Researcher: The site on this target, a (2Fe-2S) ferredoxin domain-containing protein from Rhodospirillales, mixes nonpolar side chains with charges of both signs, mostly on loops. How can a nanobody cover the greasy parts while satisfying the polar ones?

The target sequence is: MPEDPPPFFDHHVFVCTNKGGCADEGSKKLAKHMKSQAKAMGLKRVRVNTTGCMGRCKFGPVFAVYPEGVWYSPQDRDDVEEILATHLRDGGRVERLMLPGRKR

The starting nanobody is: EVQLVESGGGLVQAGGSLRLSCVASGIIIEEYIMAWYRQPPGNERDWVATIVEDLPTYADSVKGRFTVSRDNAKNTLYLQMNSLEPEDTATYYCWDRKNKIWGQGTLVTVSS

The two are predicted to dock like this:
């Protein structure tokens, strides 16, 4: 079996900013806050990008973290900071904010 | 108007069970992320469990003892609490994450 190459980033965060969905829930401001705080915390190999709809706007704001495949719904700046500290810095998870997918 | 009304709290001995109910009006709970929190006497509210669609997640302190579920036909969220411990004593709140609406709470007291 071929091996996947290592990822470019340790944590790549995709933030849905779909207009009429996650953007109306303030996801753009929360993404900007995450970018700023990741830099202030000195987190290396962390990338935050905004996207269009990723199919979960019903649960917006939606923040998807890769390569782990963990999706969150932070509601405010404090939630974003908890994701930064607990998951992106310390390797844990913020279980109360997780959006679980179905197993196949 | 969104309203959440909790019931089912009471006094129970350690090792016992209770089922809490949260009846919602003004929303369709199937479409929302719903959660249970609890506030022990003299402490802050703590997260207990969340349900997204039909998929629950739990705080470590309650895993294996508590089960969250919902009955969409009755628009009601449940928390089944088994193997209760005195540390579970708290006022339990139902919470709608999207609208940020709390219920009034229902008191659970677990005696030793």
């Amino acid at each position: 079996m071929p091996e996947d190459p290592p990822p470019f980033f340790d944590h790549h965060v995709f933030v849905c900013t779909n207009k009429g969905g996650c953007a109306d829930e303030g996801s753009k401001k929360l993404a900007k806050h995450m970018k700023s705080q990741a830099k202030a915390m000195g987190l290396k190999r962390v990338r935050v990008n905004t996207t269009g709809c990723m199919g979960r706007c019903k649960f917006g704001p939606v923040f998807a973290v890769y390569p782990e495949g963990v999706w969150y719904s932070p509601q405010d700046r404090d939630d974003v900071e908890e994701i930064l500290a607990t998951h992106l810095r310390d390797g844990g998870r913020v279980e109360r904010l997780m959006l679980p997918g179905r197993k196949r | 108007e969104v309203q959440l009304v909790e019931s089912g709290g009471g006094l129970v001995q350690a090792g016992g069970s209770l089922r809490l109910s949260c009846v919602a009006s003004g929303i369709i709970i199937e479409e929302y992320i719903m959660a249970w929190y609890r506030q022990p006497p003299g402490n802050e509210r703590d997260w207990v469990a969340t349900i997204v669609e039909d998929l629950p997640t739990y705080a470590d302190s309650v895993k294996g003892r508590f089960t969250v579920s919902r009955d969409n036909a009755k628009n009601t969220l449940y928390l089944q609490m088994n193997s209760l411990e005195p540390e579970d004593t708290a006022t339990y709140y139902c919470w709608d994450r999207k609208n940020k609406i709390w219920g009034q709470g229902t008191l659970v007291t677990v005696s030793s």

Modeller: All structures and binding outcomes here are computed, not measured. Numbering is sequential along each chain, rather than by an antibody scheme. Mutations are always in the nanobody and build on the template, the best design so far.

Researcher: Take isoleucine 33 to threonine in CDR1, with arginine 97 to tyrosine and lysine 98 to tyrosine in CDR3.

Modeller: Ile33 rests on target Phe59 and Arg97 on target Gln75; Lys98 has no stable partner. The design is predicted to impair binding severely. No reliable pose emerges, so contacts cannot explain why.

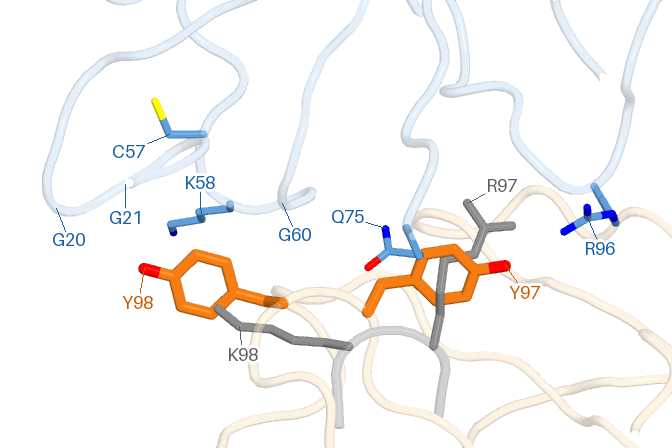
Arginine 97 and lysine 98 to tyrosine near target Lys58 and Gln75, with old side chains gray, new ones orange and target residues blue. The close-ups each come from a single predicted structure, whose polar contacts are dashed; the discussion ignores those that don't recur across predictions.

Researcher: What about isoleucine 33 to methionine with threonine 50 to tryptophan?

Modeller: Ile33 meets target Phe59, while Thr50, in CDR2, grazes target Arg96. This is far inferior by the score, with no dependable pose. Tryptophan may be too bulky here.

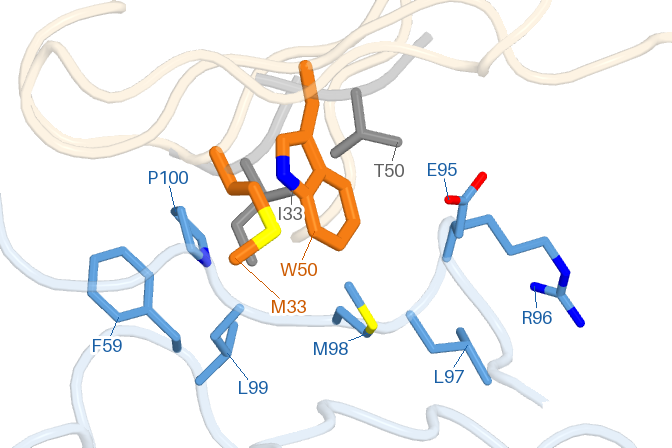
Threonine 50 to tryptophan and isoleucine 33 to methionine, with target Phe59 and Arg96.

Researcher: And glutamate 31 to proline, arginine 97 to isoleucine and lysine 98 to leucine?

Modeller: Glu31, in CDR1, brushes target Lys58, Arg97 lies against target Gln75, and Lys98 is unengaged. The mutations are predicted to impair binding greatly. Placement is uncertain, though removing three charges may suit this polar region poorly.

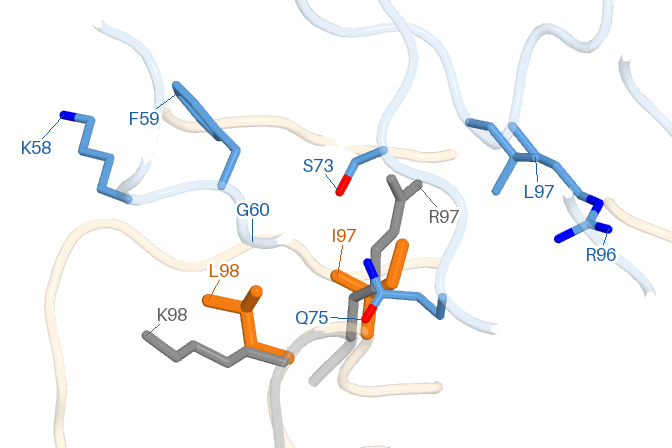
Arginine 97 to isoleucine and lysine 98 to leucine, with target Lys58 and Gln75.

Researcher: How about glutamate 31 to aspartate with threonine 57 to leucine?

Modeller: Glu31 only skims target Lys58, as CDR2's Thr57 does target Glu95. The pair is predicted to improve binding greatly and becomes the template. Asp31 forms a salt bridge with target Lys58, and Leu57 packs against target Met98 and Pro100. Better charge pairing and nonpolar burial probably contribute, in unknown shares.

Elsewhere, Ile33 reaches target Leu99, Glu53 pairs with target Arg56, and Arg97 hydrogen-bonds to the backbone of target Leu97, although Lys63 loses its bridge to target Glu95.

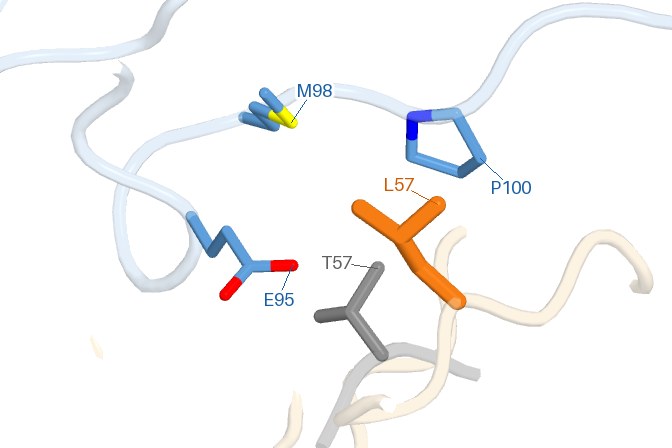
Threonine 57 to leucine, with target Glu95, Met98 and Pro100.

Researcher: In CDR2, what of leucine 55 to methionine and proline 56 to threonine?

Modeller: Leu55 lies on target Pro100 and Arg102, and Pro56 grazes that proline. The design is superior by the score, so both mutations carry forward. Met55 also covers target Gly101, while Thr56 stays peripheral. Flexible methionine may follow this loop better, though neither mutation is isolated.

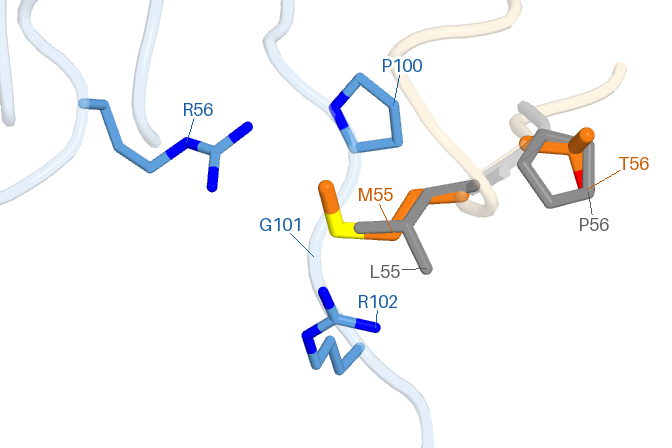
Leucine 55 to methionine and proline 56 to threonine, with target Pro100, Gly101 and Arg102.

Researcher: Consider isoleucine 33 to proline with arginine 97 to tyrosine.

Modeller: Ile33 now touches target Phe59 and Leu99. Arg97 packs against target Gln75 and Leu97 and hydrogen-bonds to the target backbone at Ser73, Arg96, Leu97 and Met98. The result is far inferior by the score, without a trustworthy pose. Tyrosine probably cannot reproduce that network, and proline may distort CDR1.

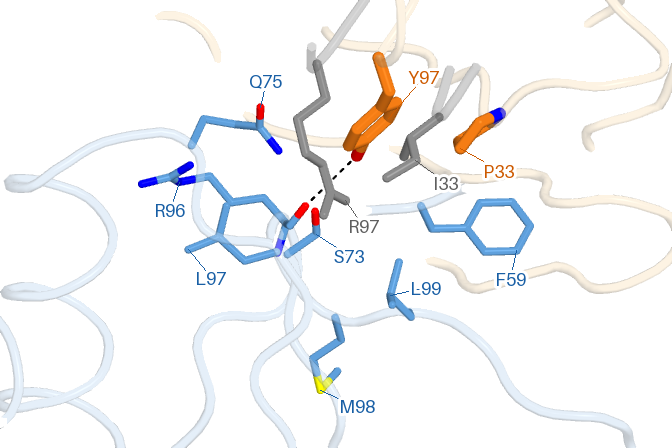
Arginine 97 to tyrosine and isoleucine 33 to proline, with target Phe59, Ser73 and Leu97.

Researcher: What happens with tyrosine 32 to tryptophan, threonine 50 to aspartate and threonine 56 to phenylalanine?

Modeller: Tyr32 brushes target Phe59; Thr50 packs against target Pro100, which Thr56 skims. Together these are predicted to impair binding sharply. The pose is unresolved, but burying a charge against proline could be costly.

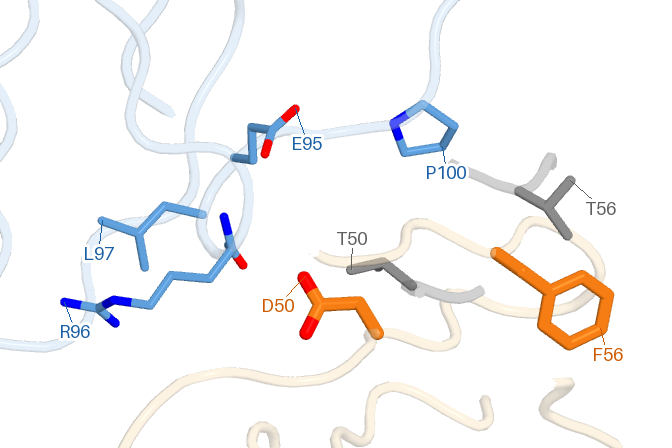
Threonine 50 to aspartate and threonine 56 to phenylalanine, with target Arg96 and Pro100.

Researcher: And methionine 55 to valine with lysine 98 to histidine?

Modeller: Met55 spans target Pro100 to Arg102, and Lys98 grazes target Gln75. By the score, this is much inferior. Val55 keeps only the proline, and His98 skims target Gly60 and Gln75. Asp54 loses its bridge to target Arg102, and Ile33 and Arg97 also shed contacts. Valine may be too short to cover the loop.

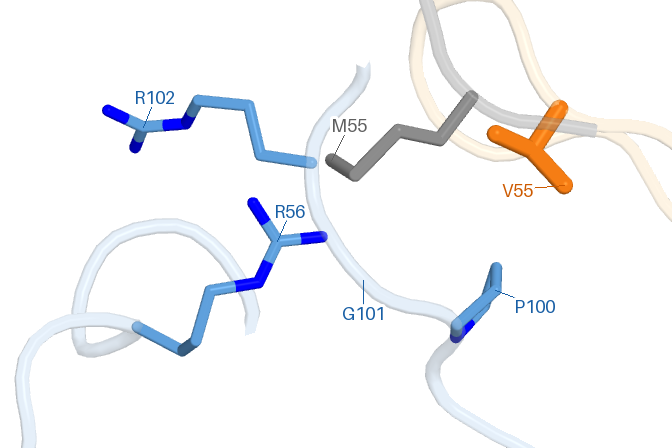
Methionine 55 to valine, with target Pro100, Gly101 and Arg102.

Researcher: Suppose we combine isoleucine 33 to threonine and arginine 97 to isoleucine.

Modeller: Ile33 contacts target Phe59 and Leu99, and Arg97 holds the target backbone. The combination is predicted to impair binding heavily. Thr33 hardly reaches either partner, and Ile97 retains just the packing on target Gln75. Losing nonpolar contact and hydrogen bonds together likely explains it.

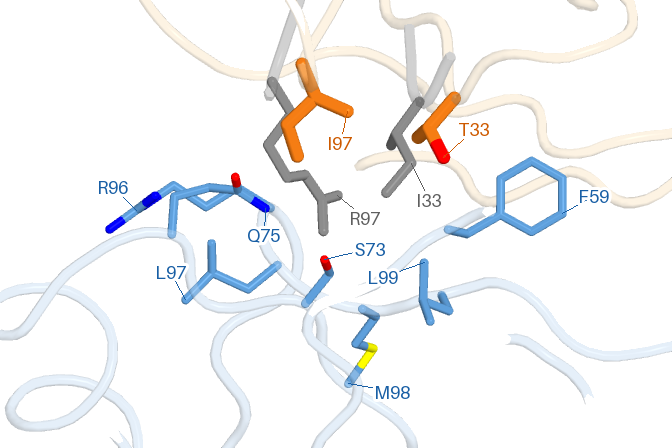
Arginine 97 to isoleucine and isoleucine 33 to threonine, with target Phe59, Gln75 and Leu99.

Researcher: What about tyrosine 32 to methionine with arginine 97 to serine?

Modeller: Tyr32 sits at the edge of target Phe59, while Arg97 makes its backbone bonds. The design is far inferior by the score. Met32 stays marginal and Ser97 merely brushes target Gln75. Lys98 gains a bond to the backbone of target Lys58, but serine seems too short to replace arginine's network.

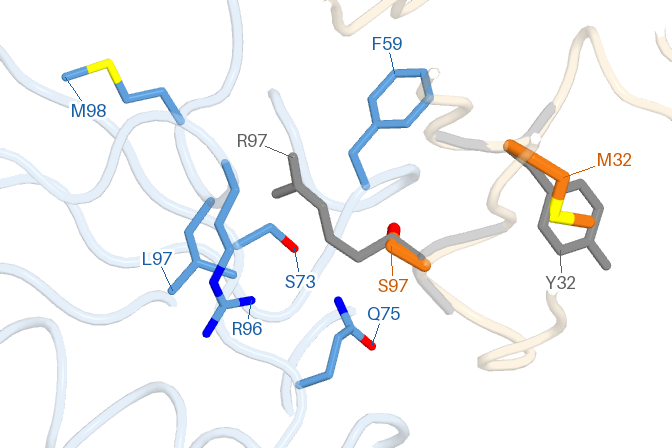
Arginine 97 to serine and tyrosine 32 to methionine, with target Phe59, Ser73 and Gln75.

Researcher: How do isoleucine 33 to lysine and threonine 50 to isoleucine fare?

Modeller: Ile33 leans on target Phe59 and Leu99, and Thr50 on target Pro100. They are predicted to impair binding substantially, leaving no credible pose. A charge at 33 plausibly suits those greasy neighbours poorly.

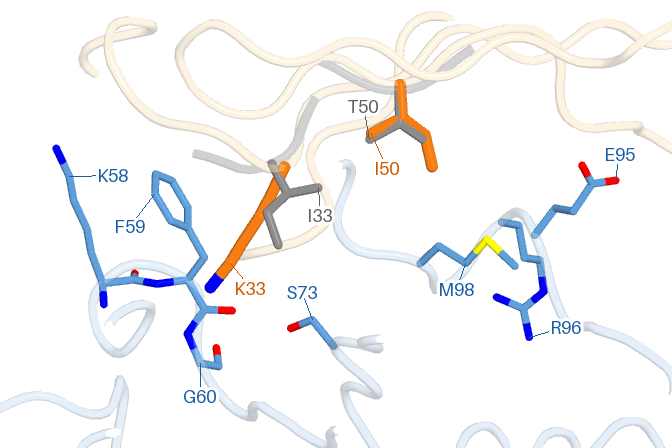
Isoleucine 33 to lysine and threonine 50 to isoleucine, overlaid on the template's pose, with target Phe59 and Arg96.

Researcher: Take isoleucine 33 to methionine, methionine 55 to phenylalanine and threonine 56 to isoleucine.

Modeller: Ile33 touches target Phe59 and Leu99, Met55 covers target Pro100 to Arg102, and Thr56 grazes the proline. This ranks far inferior by the score. Met33 keeps only target Leu99; Phe55 and Ile56 retain their predecessors' contacts. Leu57 gains target Pro100, but Asp54's salt bridge and some of Arg97's backbone bonds disappear. The rigid ring may displace nearby polar pairs.

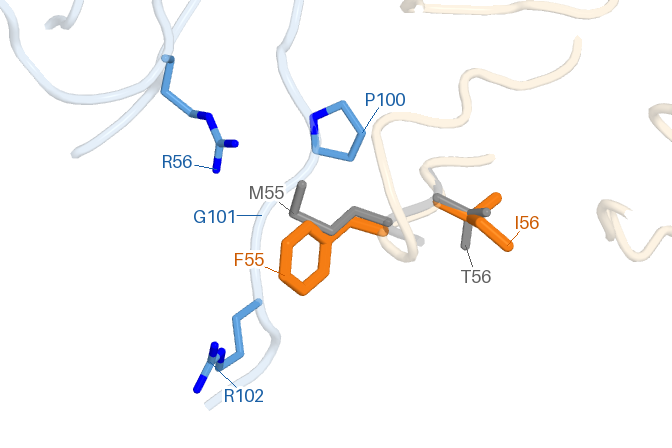
Methionine 55 to phenylalanine and threonine 56 to isoleucine, with target Pro100, Gly101 and Arg102.

Researcher: And tyrosine 32 to aspartate, aspartate 54 to glycine and lysine 98 to arginine?

Modeller: Asp54 pairs with target Arg102, while Tyr32 and Lys98 skim target Phe59 and Gln75 respectively. The set is predicted to impair binding greatly. Asp32 and Gly54 have no lasting partners, Arg98 brushes target Lys58, and Arg97's hold loosens. The missing salt bridge is one likely cause.

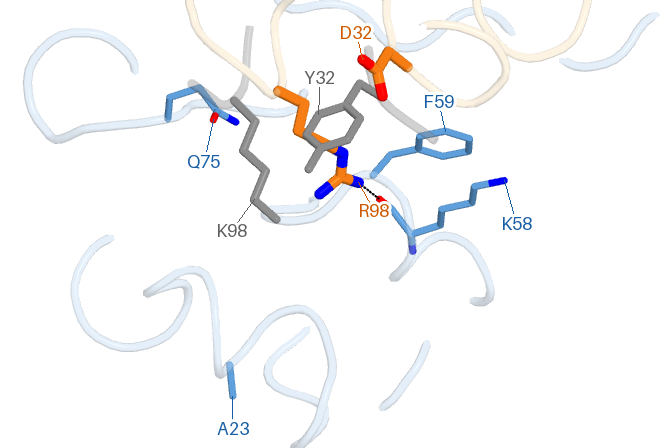
Lysine 98 to arginine and tyrosine 32 to aspartate, with target Lys58, Phe59 and Gln75.

Researcher: What of aspartate 31 to serine with aspartate 54 to glutamine?

Modeller: These aspartates bridge to target Lys58 and Arg102 respectively. The design is markedly inferior by the score. Both replacements only graze those partners, suggesting that polarity cannot substitute for negative charge at one or both positions.

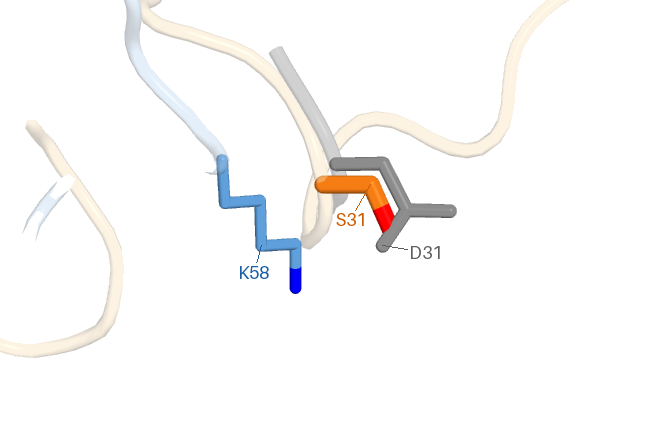
Aspartate 31 to serine, with target Lys58.

Researcher: Consider tyrosine 32 to isoleucine, valine 52 to threonine and arginine 97 to leucine.

Modeller: Tyr32 brushes target Phe59, Val52 packs against target Phe59 and Pro100, and Arg97 bonds to the target backbone. This is predicted to impair binding severely, with no convincing pose. Possibly the polarity is misplaced: a hydroxyl enters a greasy contact while position 97 loses its hydrogen-bond donors.

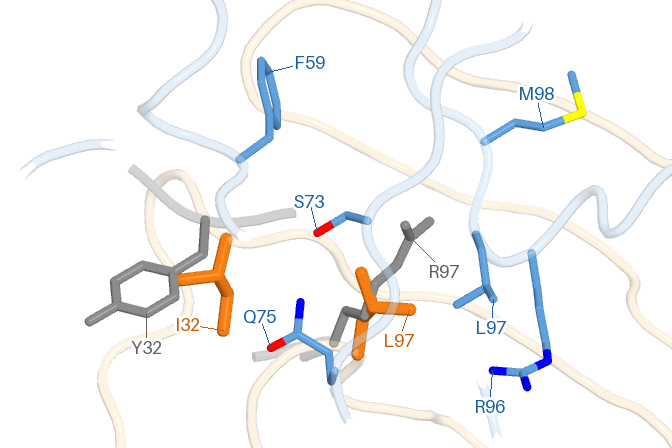
Arginine 97 to leucine and tyrosine 32 to isoleucine, with target Phe59, Ser73 and Leu97.

Researcher: How about isoleucine 33 to methionine, arginine 97 to histidine and lysine 100 to arginine?

Modeller: Ile33 meets target Phe59 and Leu99, Arg97 has its backbone network, and CDR3's Lys100 pairs with target Asp76. The design is predicted to improve binding and becomes the template. Met33 packs against target Leu99, and Arg100 preserves the salt bridge. His97 keeps the backbone bond to target Ser73 and both packs against and hydrogen-bonds to target Gln75.

A compact polar ring may fit well here, but with several backbone bonds gone, contacts do not fully explain the gain, and no single mutation can take credit.

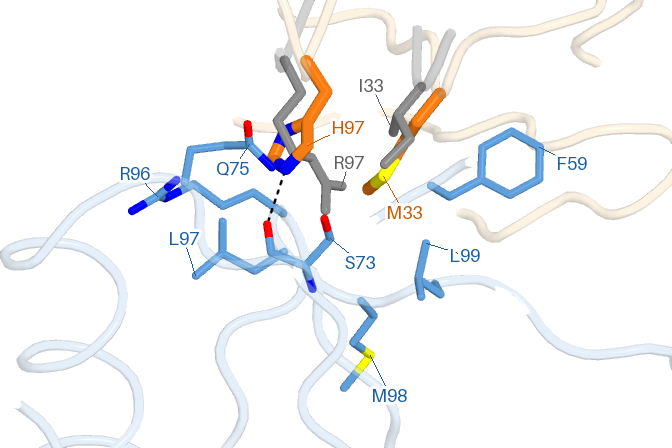
Arginine 97 to histidine and isoleucine 33 to methionine, with target Ser73, Gln75 and Leu99.

Researcher: And tyrosine 32 to histidine, leucine 57 to threonine and histidine 97 to asparagine?

Modeller: Tyr32 skims target Phe59, Leu57 rests on target Met98, and His97 bonds to target Ser73 and Gln75. By the score, this is far inferior. His32 stays marginal, Thr57 touches target Pro100 instead, and Asn97 packs against target Gln75 without either hydrogen bond. Lys98 also loses a salt bridge to target Glu25. These losses probably add up.

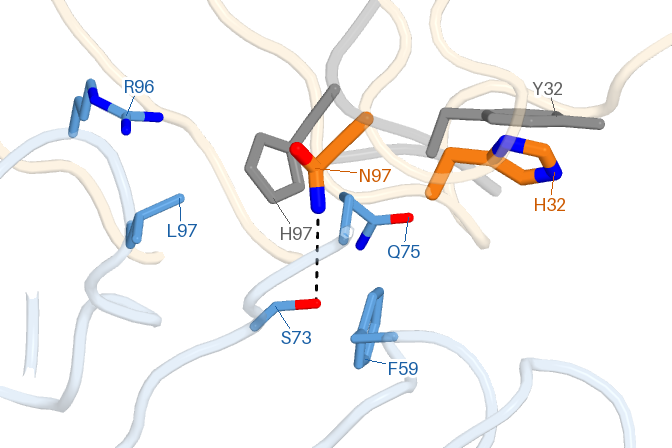
Histidine 97 to asparagine and tyrosine 32 to histidine, with target Phe59, Ser73 and Gln75.

Researcher: Which design is best overall?

Modeller: The template carrying Asp31, Met33, Met55, Thr56, Leu57, His97 and Arg100. It is far superior to the start by the score, with a confidently modelled interface.

Its sequence is: EVQLVESGGGLVQAGGSLRLSCVASGIIIEDYMMAWYRQPPGNERDWVATIVEDMTLYADSVKGRFTVSRDNAKNTLYLQMNSLEPEDTATYYCWDHKNRIWGQGTLVTVSS

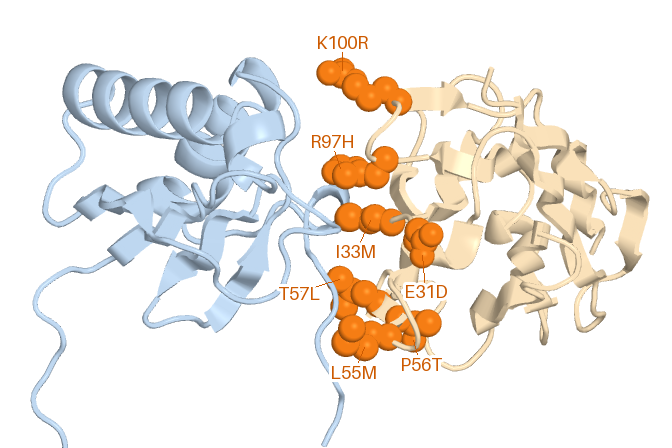
The final complex, with the target pale blue, the nanobody pale orange and side chains differing from the start as orange spheres.

Researcher: So what does this target want from a binder?

Modeller: The predictions favor nonpolar cover over target Phe59 and Met98 to Gly101, supplied by the nanobody's Met33, Val52, Met55 and Leu57, with a small Thr50 alongside. Framework Tyr37 and Trp47 rest on target Arg96.

Around that core they favor complementary charges: nanobody Asp31, Glu53 and Asp54 facing target Lys58, Arg56 and Arg102, and nanobody Lys98 and Arg100 facing target Glu25 and Asp76. Position 97 appears to need a hydrogen-bond donor that reaches the backbone of target Ser73, as histidine and arginine do.

They disfavor designs with polar residues or proline at 33, valine or phenylalanine at 55, neutral residues replacing the aspartates, or aliphatic, short polar or tyrosine side chains at 97. Every design altering Tyr32 or Thr50 also scores poorly. Because mutations always come in groups, each of these preferences remains an inference.